# Editing an antibody against an entry exclusion protein

A phenylalanine on a helix, just ahead of a loop bearing a lysine, is the landmark of this site on the entry exclusion protein of Kerstersia gyiorum. The binder is an antibody Fv with a heavy chain (HC) and a light chain (LC), each numbered sequentially. All structures and binding effects here are computed, and none has been checked by experiment.

Target: MKFKIIAGVFTVAALAGCGESKDVDWWYSHDEERAAKLEECFGDKTGKLMASEDCQNADSANTKKVIDGWKK

Starting design: VH: QVQLQQPGAELVMPGASVKLSCKASGYTFTRSWMHWVKQRPGEGLEWIGEINPFSDKTNDNQKFKGKATLTVDKSSSTAYMQLSSLTSEDSAVYYCAREEVGPFSYQGIDYWGQGTSVTVSS VL: DIQMTQSPSSLSASLGGKVTITCKASQDIDKYLAWYQHKPGKGPRLLIHYASKLAPGIPSRFSGSGSGRDYSFSISNLEPVDIATYYCLQEDDPTTFGAGTKLELK

Predicted starting complex, target first:
């Protein structure tokens, strides 16, 4: 059964700035969310998702994780 | 620079299986799709399938269901294709090829291995 | 499966001339189409992606166009190095090659 969005969503959507992206530091610190986002980003051959700020920032955070892993 | 290294040749017995390798270097292995393509002597290119090394998701040509199995090893940046129940129809050159997911448009399959020639002996 | 009908299957042309190859998809593929050059003993080479965009390092004498189901590829000012087999490839759902066009010089 799918859950429906309730009227309170209008207030939350307005506060969220209608799709405000998360920055690189946020994605860096949220491993599960970053992995799930990047599955969507890297799976879309059209490049539309990769052009989004969230995909760009999540990809940058993933690269930073790899680089930081080399330093340790 | 991007390189996809494939063994040059494999000689195999009918009914056996073979696991073909494609070692990737010079790019982020998990950011791209890896494709596999077959070409029999005197015939055209035939798409077998693709695998996303980040998610392990595959998309396969229905014709090769049960024949070809695609896997990856992220730690060695290597893609594999196993061909099972080999017959003379499986004698061909097999290419691996990568497709980077670009940020603004469809990029296409831009780097190709040199191919592995598989011969199924009689 | 999306079927790709590539025409002609072979053609012969003169040095300095122009050739045009077509691919027709069985359904709208929204320009998710690429053109490849393939020479014996080598991996294929990407020439054109997204129906009309030149791949890096490809001379402007190669061109592509089309939309929907109908796509064209042309080579102008033909050179001996253009002797090859050419393929279209759709990547809309999921991926299908055309049958190929063998180009020979007269």
């Amino acid at each position: 059964m799918k859950f429906k969005i309730i009227a309170g969503v209008f207030t939350v959507a307005a506060l969220a700035g209608c799709g405000e992206s998360k920055d690189v530091d946020w994605w860096y610190s949220h491993d599960e969310e970053r992995a799930a986002k990047l599955e969507e980003c890297f799976g879309d051959k059209t490049g539309k998702l990769m052009a989004s700020e969230d995909c760009q920032n999540a990809d940058s955070a993933n690269t930073k994780k790899v680089i930081d892993g080399w330093k340790k | 620079q991007v390189q996809l290294q494939q063994p040059g040749a494999e000689l195999v017995m009918p009914g056996a299986s073979v696991k073909l390798s494609c070692k990737a270097s010079g790019y982020t292995f998990t950011r791209s799709w890896m494709h596999w393509v077959k070409q029999r002597p005197g015939e055209g290119l035939e798409w077998i399938g693709e695998i996303n090394p980040f998610s392990d998701k595959t998309n396969d040509n229905q014709k090769f269901k049960g024949k070809a199995t695609l896997t990856v090893d992220k730690s060695s940046s290597t893609a594999y294709m196993q061909l099972s129940s080999l017959t003379s129809e499986d004698s061909a050159v097999y290419y691996c090829a990568r497709e980077e997911v670009g940020p603004f448009s469809y990029q296409g399959i831009d780097y190709w291995g040199q191919g592995t020639s598989v011969t199924v002996s009689s | 499966d999306i079927q790709m009908t590539q025409s002609p299957s072979s053609l012969s042309a003169s040095l300095g001339g122009k050739v045009t190859i077509t691919c027709k998809a069985s359904q709208d593929i929204d320009k998710y189409l690429a053109w490849y050059q393939h020479k014996p003993g080598k991996g294929p080479r990407l020439l054109i992606h997204y129906a009309s965009k030149l791949a890096p390092g490809i001379p402007s004498r190669f061109s592509g166009s089309g939309s929907g189901r109908d796509y064209s590829f042309s080579i102008s000012n033909l050179e001996p190095v253009d002797i090859a087999t050419y393929y279209c490839l759709q990547e809309d759902d999921p991926t299908t090659f055309g049958a190929g066009t063998k180009l020979e010089l007269k």

In the starting model, HC Arg31, Phe54 and Val101 gather around target Phe42. Target Lys45 forms salt bridges with HC Glu50, HC Glu99 and LC Glu91. Each variant is built on the best design so far and compared with it.

## HC Asn52→Leu

HC Asn52, in CDR-H2, hydrogen-bonds to the backbone of target Phe42. What happens when a nonpolar side chain of similar size takes its place?

Result: Predicted affinity rises sharply, and the edit is kept. Leu52 packs against Phe42. Covering this aromatic residue with hydrocarbon seems to be worth more than the hydrogen bond.

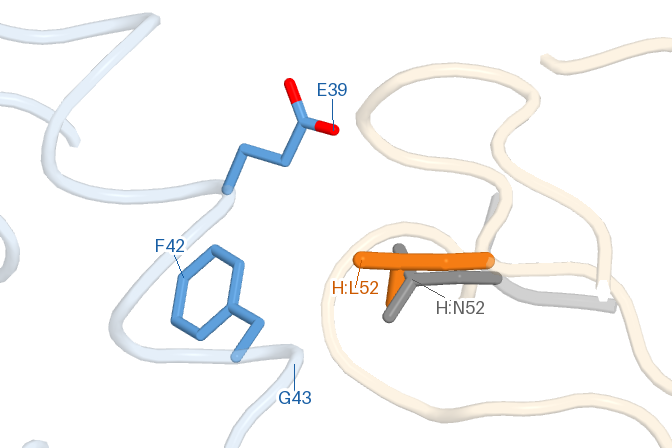
HC Asn52→Leu near target Glu39, Phe42 and Gly43, with the old side chain gray, the new one orange and target residues blue. Only one of the repeated predictions is pictured each time, with dashes for its possible hydrogen bonds; the discussion ignores those that don't recur across predictions.

## LC Tyr32→Pro

LC Tyr32, in CDR-L1, rests against target Thr46. Can proline's compact ring stand in for it?

Result: Computed binding goes down, so tyrosine stays. Pro32 makes no lasting target contact. HC Tyr106 also loses its backbone hydrogen bond to Thr46, and HC Phe54 its packing on target Glu39. Proline's constrained backbone may disturb the neighboring loops.

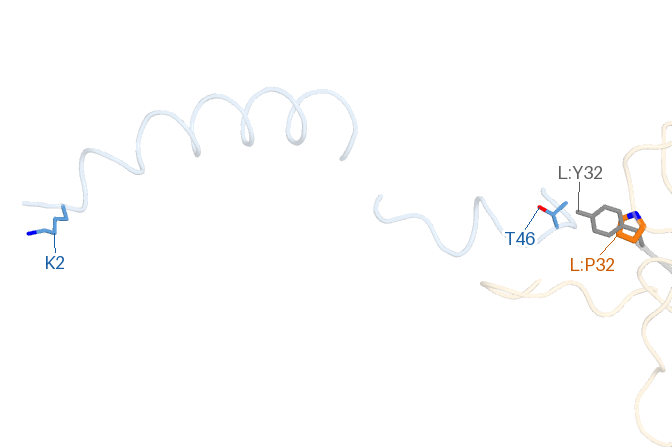
LC Tyr32→Pro with target Lys2 and Thr46.

## HC Ser55→Thr

HC Ser55, in CDR-H2, lies against target Glu39. How much does one added methyl group matter?

Result: The variant is expected to be a much weaker binder and is dropped. Thr55 still touches Glu39, but HC Phe54 comes away from target Glu39 and Phe42, and HC Trp33 from Gly43. The extra bulk probably keeps the loop from seating closely.

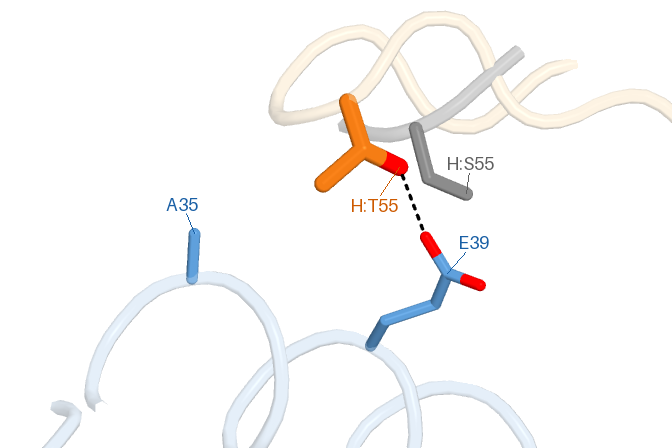
HC Ser55→Thr beside target Ala35 and Glu39.

## HC Lys57→Met / LC Asp93→Gln

HC Lys57, in CDR-H2, only grazes target Glu39, while LC Asp93, in CDR-L3, has no regular target contact. What does removing both charges do?

Result: Predicted affinity is about the same, and neither edit is kept. Met57 packs on Glu39, and Gln93 remains out of contact. An added contact need not bring a net gain.

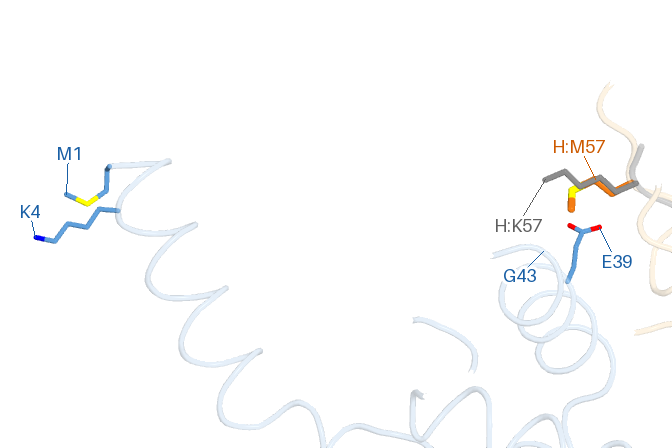
HC Lys57→Met with target Met1, Lys4, Glu39 and Gly43.

## HC Leu52→Gln / HC Tyr106→Asp

HC Leu52 packs on target Phe42, and the backbone of HC Tyr106, in CDR-H3, hydrogen-bonds to that of target Thr46. How does the interface take more polar residues at both?

Result: The pair is expected to reduce affinity and is discarded. Gln52 still meets Phe42, but Asp106 loses hold of the target and the pose shifts. HC Val101 leaves Phe42, LC Tyr32 leaves Thr46, and the bridge from LC Glu91 to target Lys45 breaks. Either edit could be responsible.

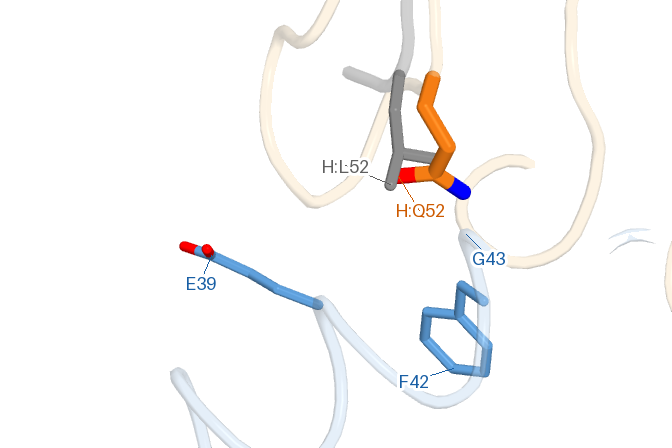
HC Leu52→Gln near target Glu39, Phe42 and Gly43.

## HC Trp33→Gln

HC Trp33, in CDR-H1, lies against target Gly43 and Lys45. Can glutamine, which also donates hydrogen bonds, do its job?

Result: Computed binding drops steeply, and tryptophan stays. The variant cannot be placed reliably on the target, so its contacts are unknown. The broad indole ring likely offers the glycine and the lysine's hydrocarbon stem a surface that glutamine cannot.

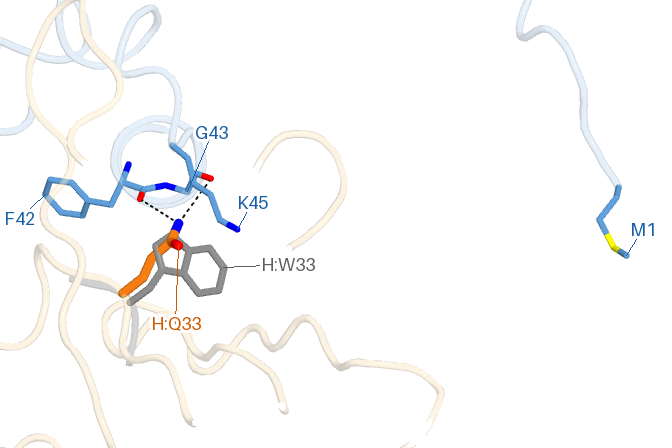
HC Trp33→Gln with target Phe42, Gly43 and Lys45.

## HC Phe54→Tyr

HC Phe54, in CDR-H2, sits on the target helix among Ala35, Leu38, Glu39 and Phe42. What follows from adding a hydroxyl to its ring?

Result: The variant ranks far worse and is set aside. Tyr54 touches the same residues, so the contacts do not explain the loss. Perhaps the hydroxyl is crowded, or sheds water without finding a partner.

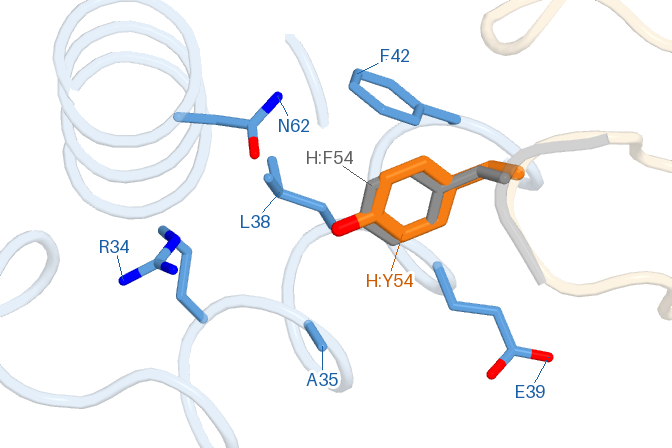
HC Phe54→Tyr among target Ala35, Leu38, Glu39 and Phe42.

## HC Arg31→Trp

HC Arg31, in CDR-H1, packs on target Phe42 and forms a salt bridge with target Asp59. Would a large aromatic ring suit this spot?

Result: Predicted affinity falls a long way, so arginine remains. No dependable pose emerges for the variant. Arginine can lie along a ring while pairing its tip with an acid, and tryptophan's lack of charge and different shape plausibly spoil that arrangement.

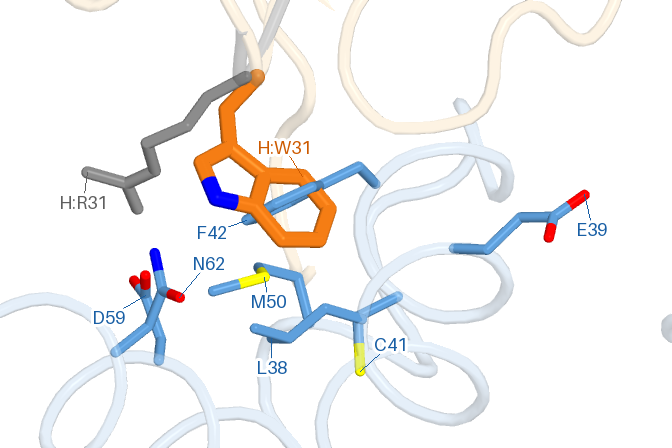
HC Arg31→Trp, with the variant laid onto the earlier design's pose, near target Phe42 and Asp59.

## LC Glu91→Tyr

LC Glu91, in CDR-L3, is one of the acids paired with target Lys45. With the others still present, can it become aromatic?

Result: This edit is expected to reduce affinity greatly and is not kept. Tyr91 hardly reaches Lys45, and the backbone hydrogen bond from HC Tyr106 to target Thr46 disappears. Both lost charge and added bulk may contribute.

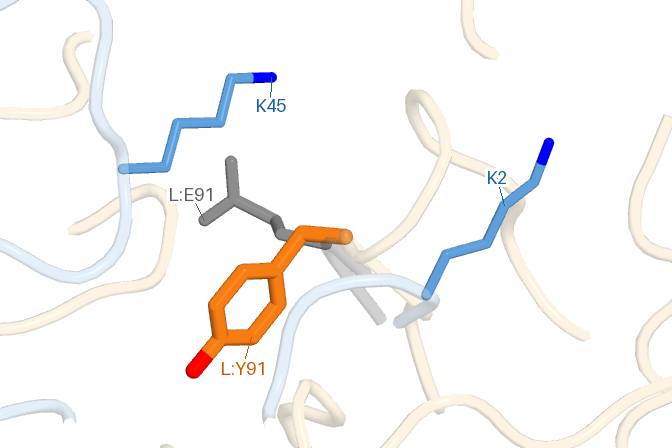
LC Glu91→Tyr with target Lys2 and Lys45.

## LC Tyr32→Trp

LC Tyr32 still packs on target Thr46. What does a larger ring system do here?

Result: The variant is expected to be a weaker binder, and tyrosine is retained. Trp32 packs on Thr46 too, leaving no clear explanation in the contacts. A small threonine may offer little for the extra surface to cover.

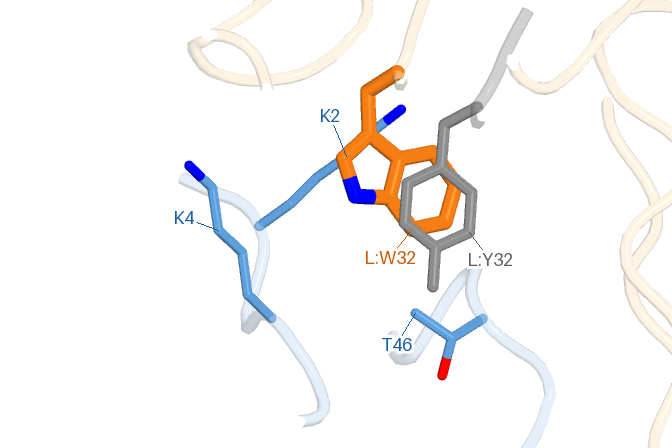
LC Tyr32→Trp with target Lys2, Lys4 and Thr46.

## HC Lys57→Arg / HC Phe104→Gly

HC Lys57 brushes target Glu39, and HC Phe104, in CDR-H3, is only lightly in touch with target Thr46 and Gly47. What comes of changing one positive group for another while removing the ring?

Result: Computed binding goes up, and both edits are carried forward. Arg57 forms a salt bridge with Glu39, and the backbone of Gly104 hydrogen-bonds to that of Gly47. Arginine's broad charged tip suits a carboxylate, and glycine may let CDR-H3 approach more closely. Their separate contributions are unknown.

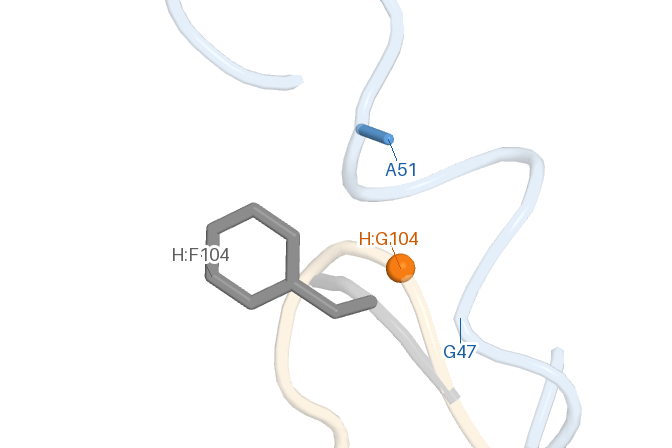
HC Phe104→Gly near target Gly47 and Ala51.

## HC Ser55→Gln

In the best design so far, HC Ser55 hydrogen-bonds to target Glu39. How does a longer hydrogen-bond donor compare?

Result: Predicted affinity falls, so serine stays. Gln55 packs on Glu39 without the hydrogen bond, and HC Trp33 loses its bond to the backbone of target Phe42. Together with the threonine variant, this suggests that the position favors a very small side chain.

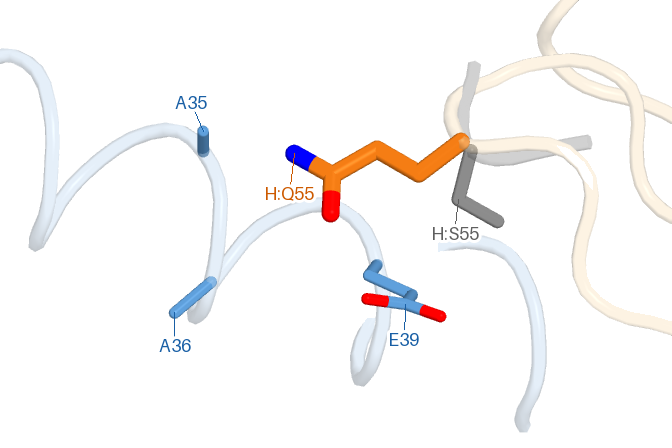
HC Ser55→Gln beside target Ala35, Ala36 and Glu39.

## HC Gly102→Phe / LC Tyr32→Ser

HC Gly102, in CDR-H3, skims target Gly47 and Met50, while LC Tyr32 packs on target Thr46. What if one position gains a ring and the other loses one?

Result: The variant ranks about level and is not adopted. Phe102 and Ser32 make only glancing contacts. At target Glu39, HC Arg57 trades its salt bridge for packing, HC Ser55 loses its hydrogen bond and HC Phe54 its contact. The edits may offset each other, but the LC Tyr32 ring appears dispensable in this combination.

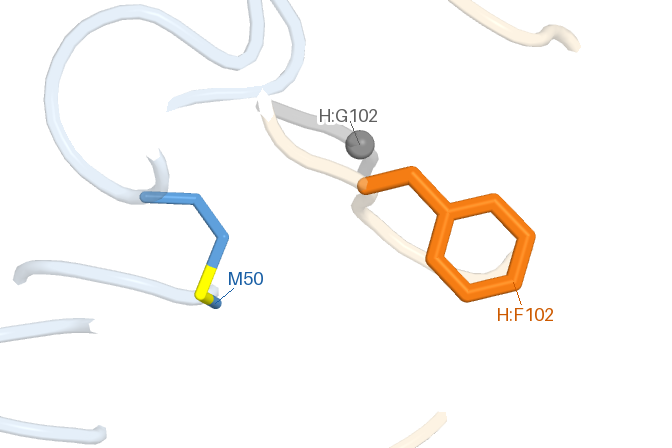
HC Gly102→Phe near target Met50.

## HC Gly102→Val

HC Gly102 has only its faint contact with target Gly47 and Met50. What does a small branched side chain do here?

Result: The edit is expected to enhance affinity and joins the design. Val102 itself merely grazes Gly47. HC Trp33 moves its hydrogen bond from the backbone of target Phe42 to that of Gly43, HC Arg57 adds packing on Glu39, and HC Val101 leaves Phe42 and Lys45. The benefit seems indirect, perhaps from restricting the shape of CDR-H3.

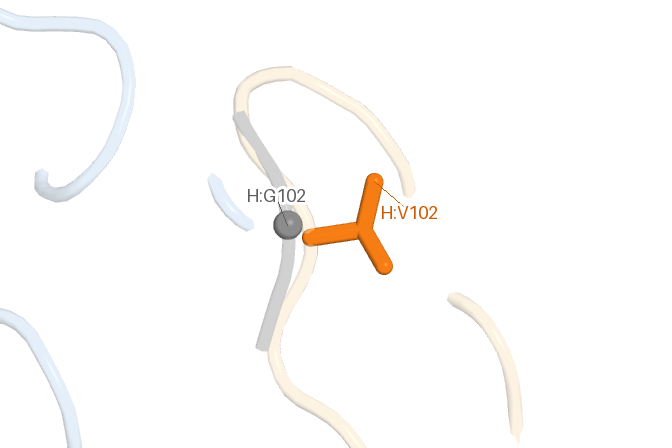
HC Gly102→Val, with no target residue close enough to be drawn.

## HC Phe54→Val

HC Phe54 covers target Ala35, Leu38, Glu39 and Phe42. How does a smaller nonpolar residue fare?

Result: Computed binding is essentially unchanged, and phenylalanine stays. Val54 reaches only Leu38 and Phe42. HC Thr30 gains a hydrogen bond to target Asn62 and HC Arg31 packs on Asp59, while HC Trp33 bonds to Phe42 instead of Gly43. This readjustment may compensate for the missing ring.

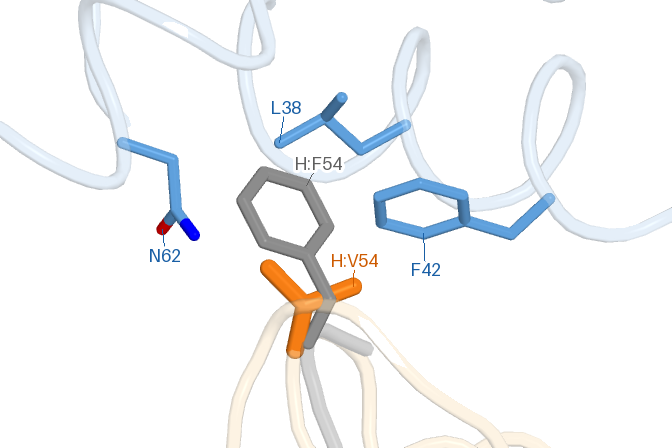
HC Phe54→Val, with the old binder laid onto the new pose, near target Leu38, Phe42 and Asn62.

## HC Phe54→Val / HC Ser105→Glu

HC Phe54 lies on the same helical patch, and HC Ser105, in CDR-H3, makes a backbone-to-backbone hydrogen bond with target Thr46. What happens when the valine comes with a new negative charge?

Result: The variant ranks worse and is dropped. Glu105 keeps the backbone bond, but Val54 now packs only on target Leu38, and HC Ser55 loses its hydrogen bond to Glu39. Since valine alone is neutral, the cost probably comes from the glutamate or the combination.

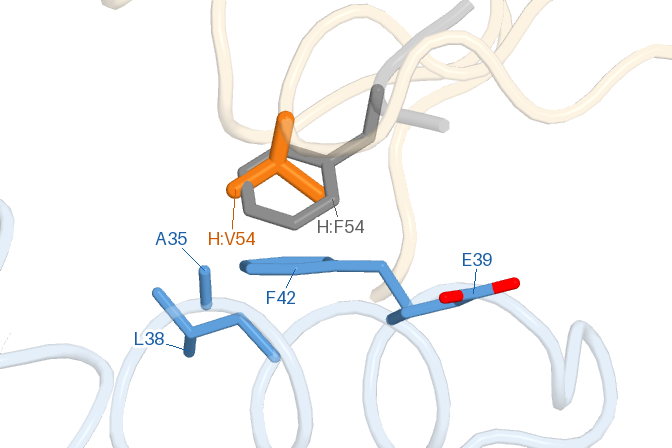
HC Phe54→Val beside target Ala35, Leu38, Glu39 and Phe42.

## HC Thr30→Ile / HC Ser105→Glu

HC Thr30, in CDR-H1, is at the fringe of target Phe42, and HC Ser105 bonds through its backbone to target Thr46. How does the glutamate behave alongside a more hydrophobic residue at position 30?

Result: Predicted affinity holds roughly steady, and neither edit is taken up. Ile30 remains at the fringe, Glu105 keeps the backbone bond, and HC Val101 regains Phe42. The cost of Glu105, if any, appears to depend on the accompanying edit.

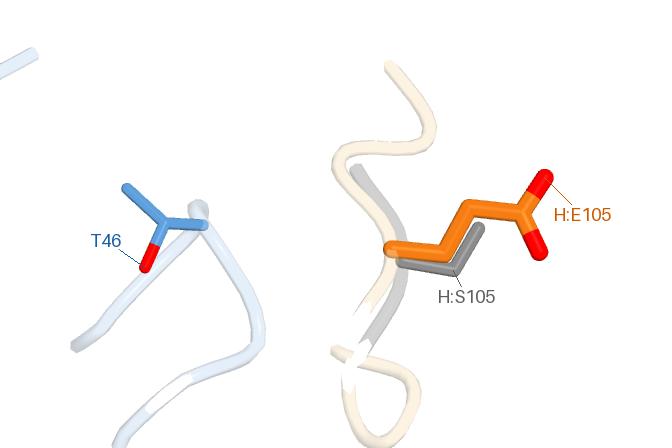
HC Ser105→Glu next to target Thr46.

## HC Asp56→Gly

HC Asp56 makes no persistent target contact, though its CDR-H2 neighbors engage target Glu39. Does removing its side chain matter?

Result: Computed binding is much the same, and aspartate is left in place. Gly56 is also out of contact, which fits a position contributing little to the interface.

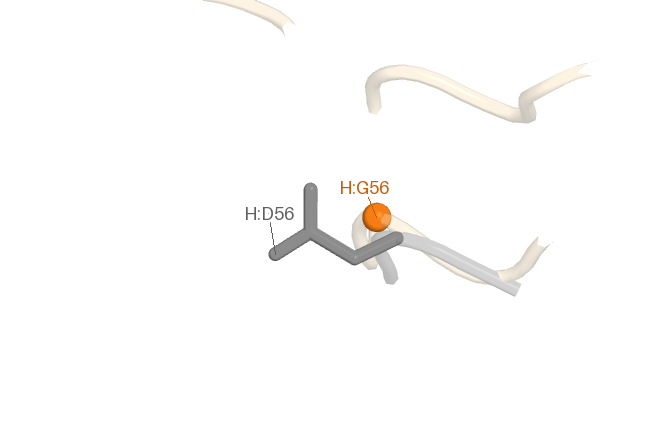
HC Asp56→Gly, with no target residue near enough to be drawn.

## The final design

The best design overall carries HC Asn52→Leu / Lys57→Arg / Gly102→Val / Phe104→Gly, with the LC unchanged. It is expected to be a much stronger binder than the start, though confidence in its modeled interface is moderate.

Final design: VH: QVQLQQPGAELVMPGASVKLSCKASGYTFTRSWMHWVKQRPGEGLEWIGEILPFSDRTNDNQKFKGKATLTVDKSSSTAYMQLSSLTSEDSAVYYCAREEVVPGSYQGIDYWGQGTSVTVSS VL: DIQMTQSPSSLSASLGGKVTITCKASQDIDKYLAWYQHKPGKGPRLLIHYASKLAPGIPSRFSGSGSGRDYSFSISNLEPVDIATYYCLQEDDPTTFGAGTKLELK

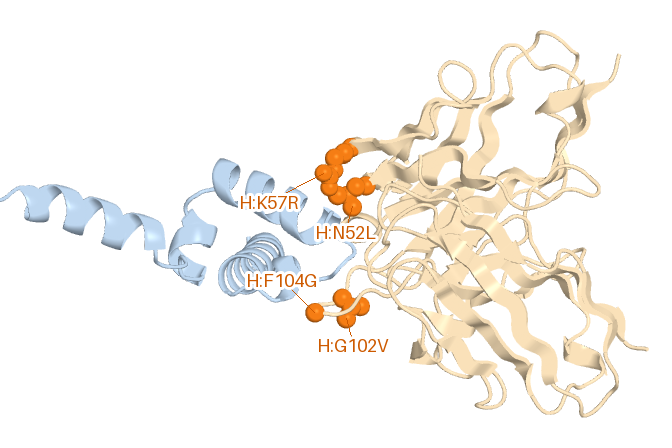
The whole final complex, with the target pale blue, the binder pale orange and the side chains that differ from the start as orange spheres.

## What this target wants from a binder

On the helix, the predictions favor nonpolar cover for target Phe42: leucine at HC 52 and phenylalanine at HC 54, where valine alone is tolerated and tyrosine is costly. They also favor keeping HC Arg31, which spans target Phe42 and Asp59. Target Glu39 is best met by a small serine at HC 55 and a salt bridge from HC Arg57, although that arginine was only tested together with HC Gly104.

On the loop, the predictions favor the broad ring of HC Trp33 against target Gly43 and Lys45, and acids around that lysine. These are HC Glu50, HC Glu99 and LC Glu91, of which only the last was varied. Target Gly47 and Thr46 take backbone hydrogen bonds from HC Gly104 and Ser105, with valine preferred to glycine nearby at HC 102.

The predictions argue against enlarging HC Ser55, shrinking HC Trp33 to glutamine, putting proline or tryptophan at LC 32, and exchanging the charges of HC Arg31 or LC Glu91 for aromatic bulk.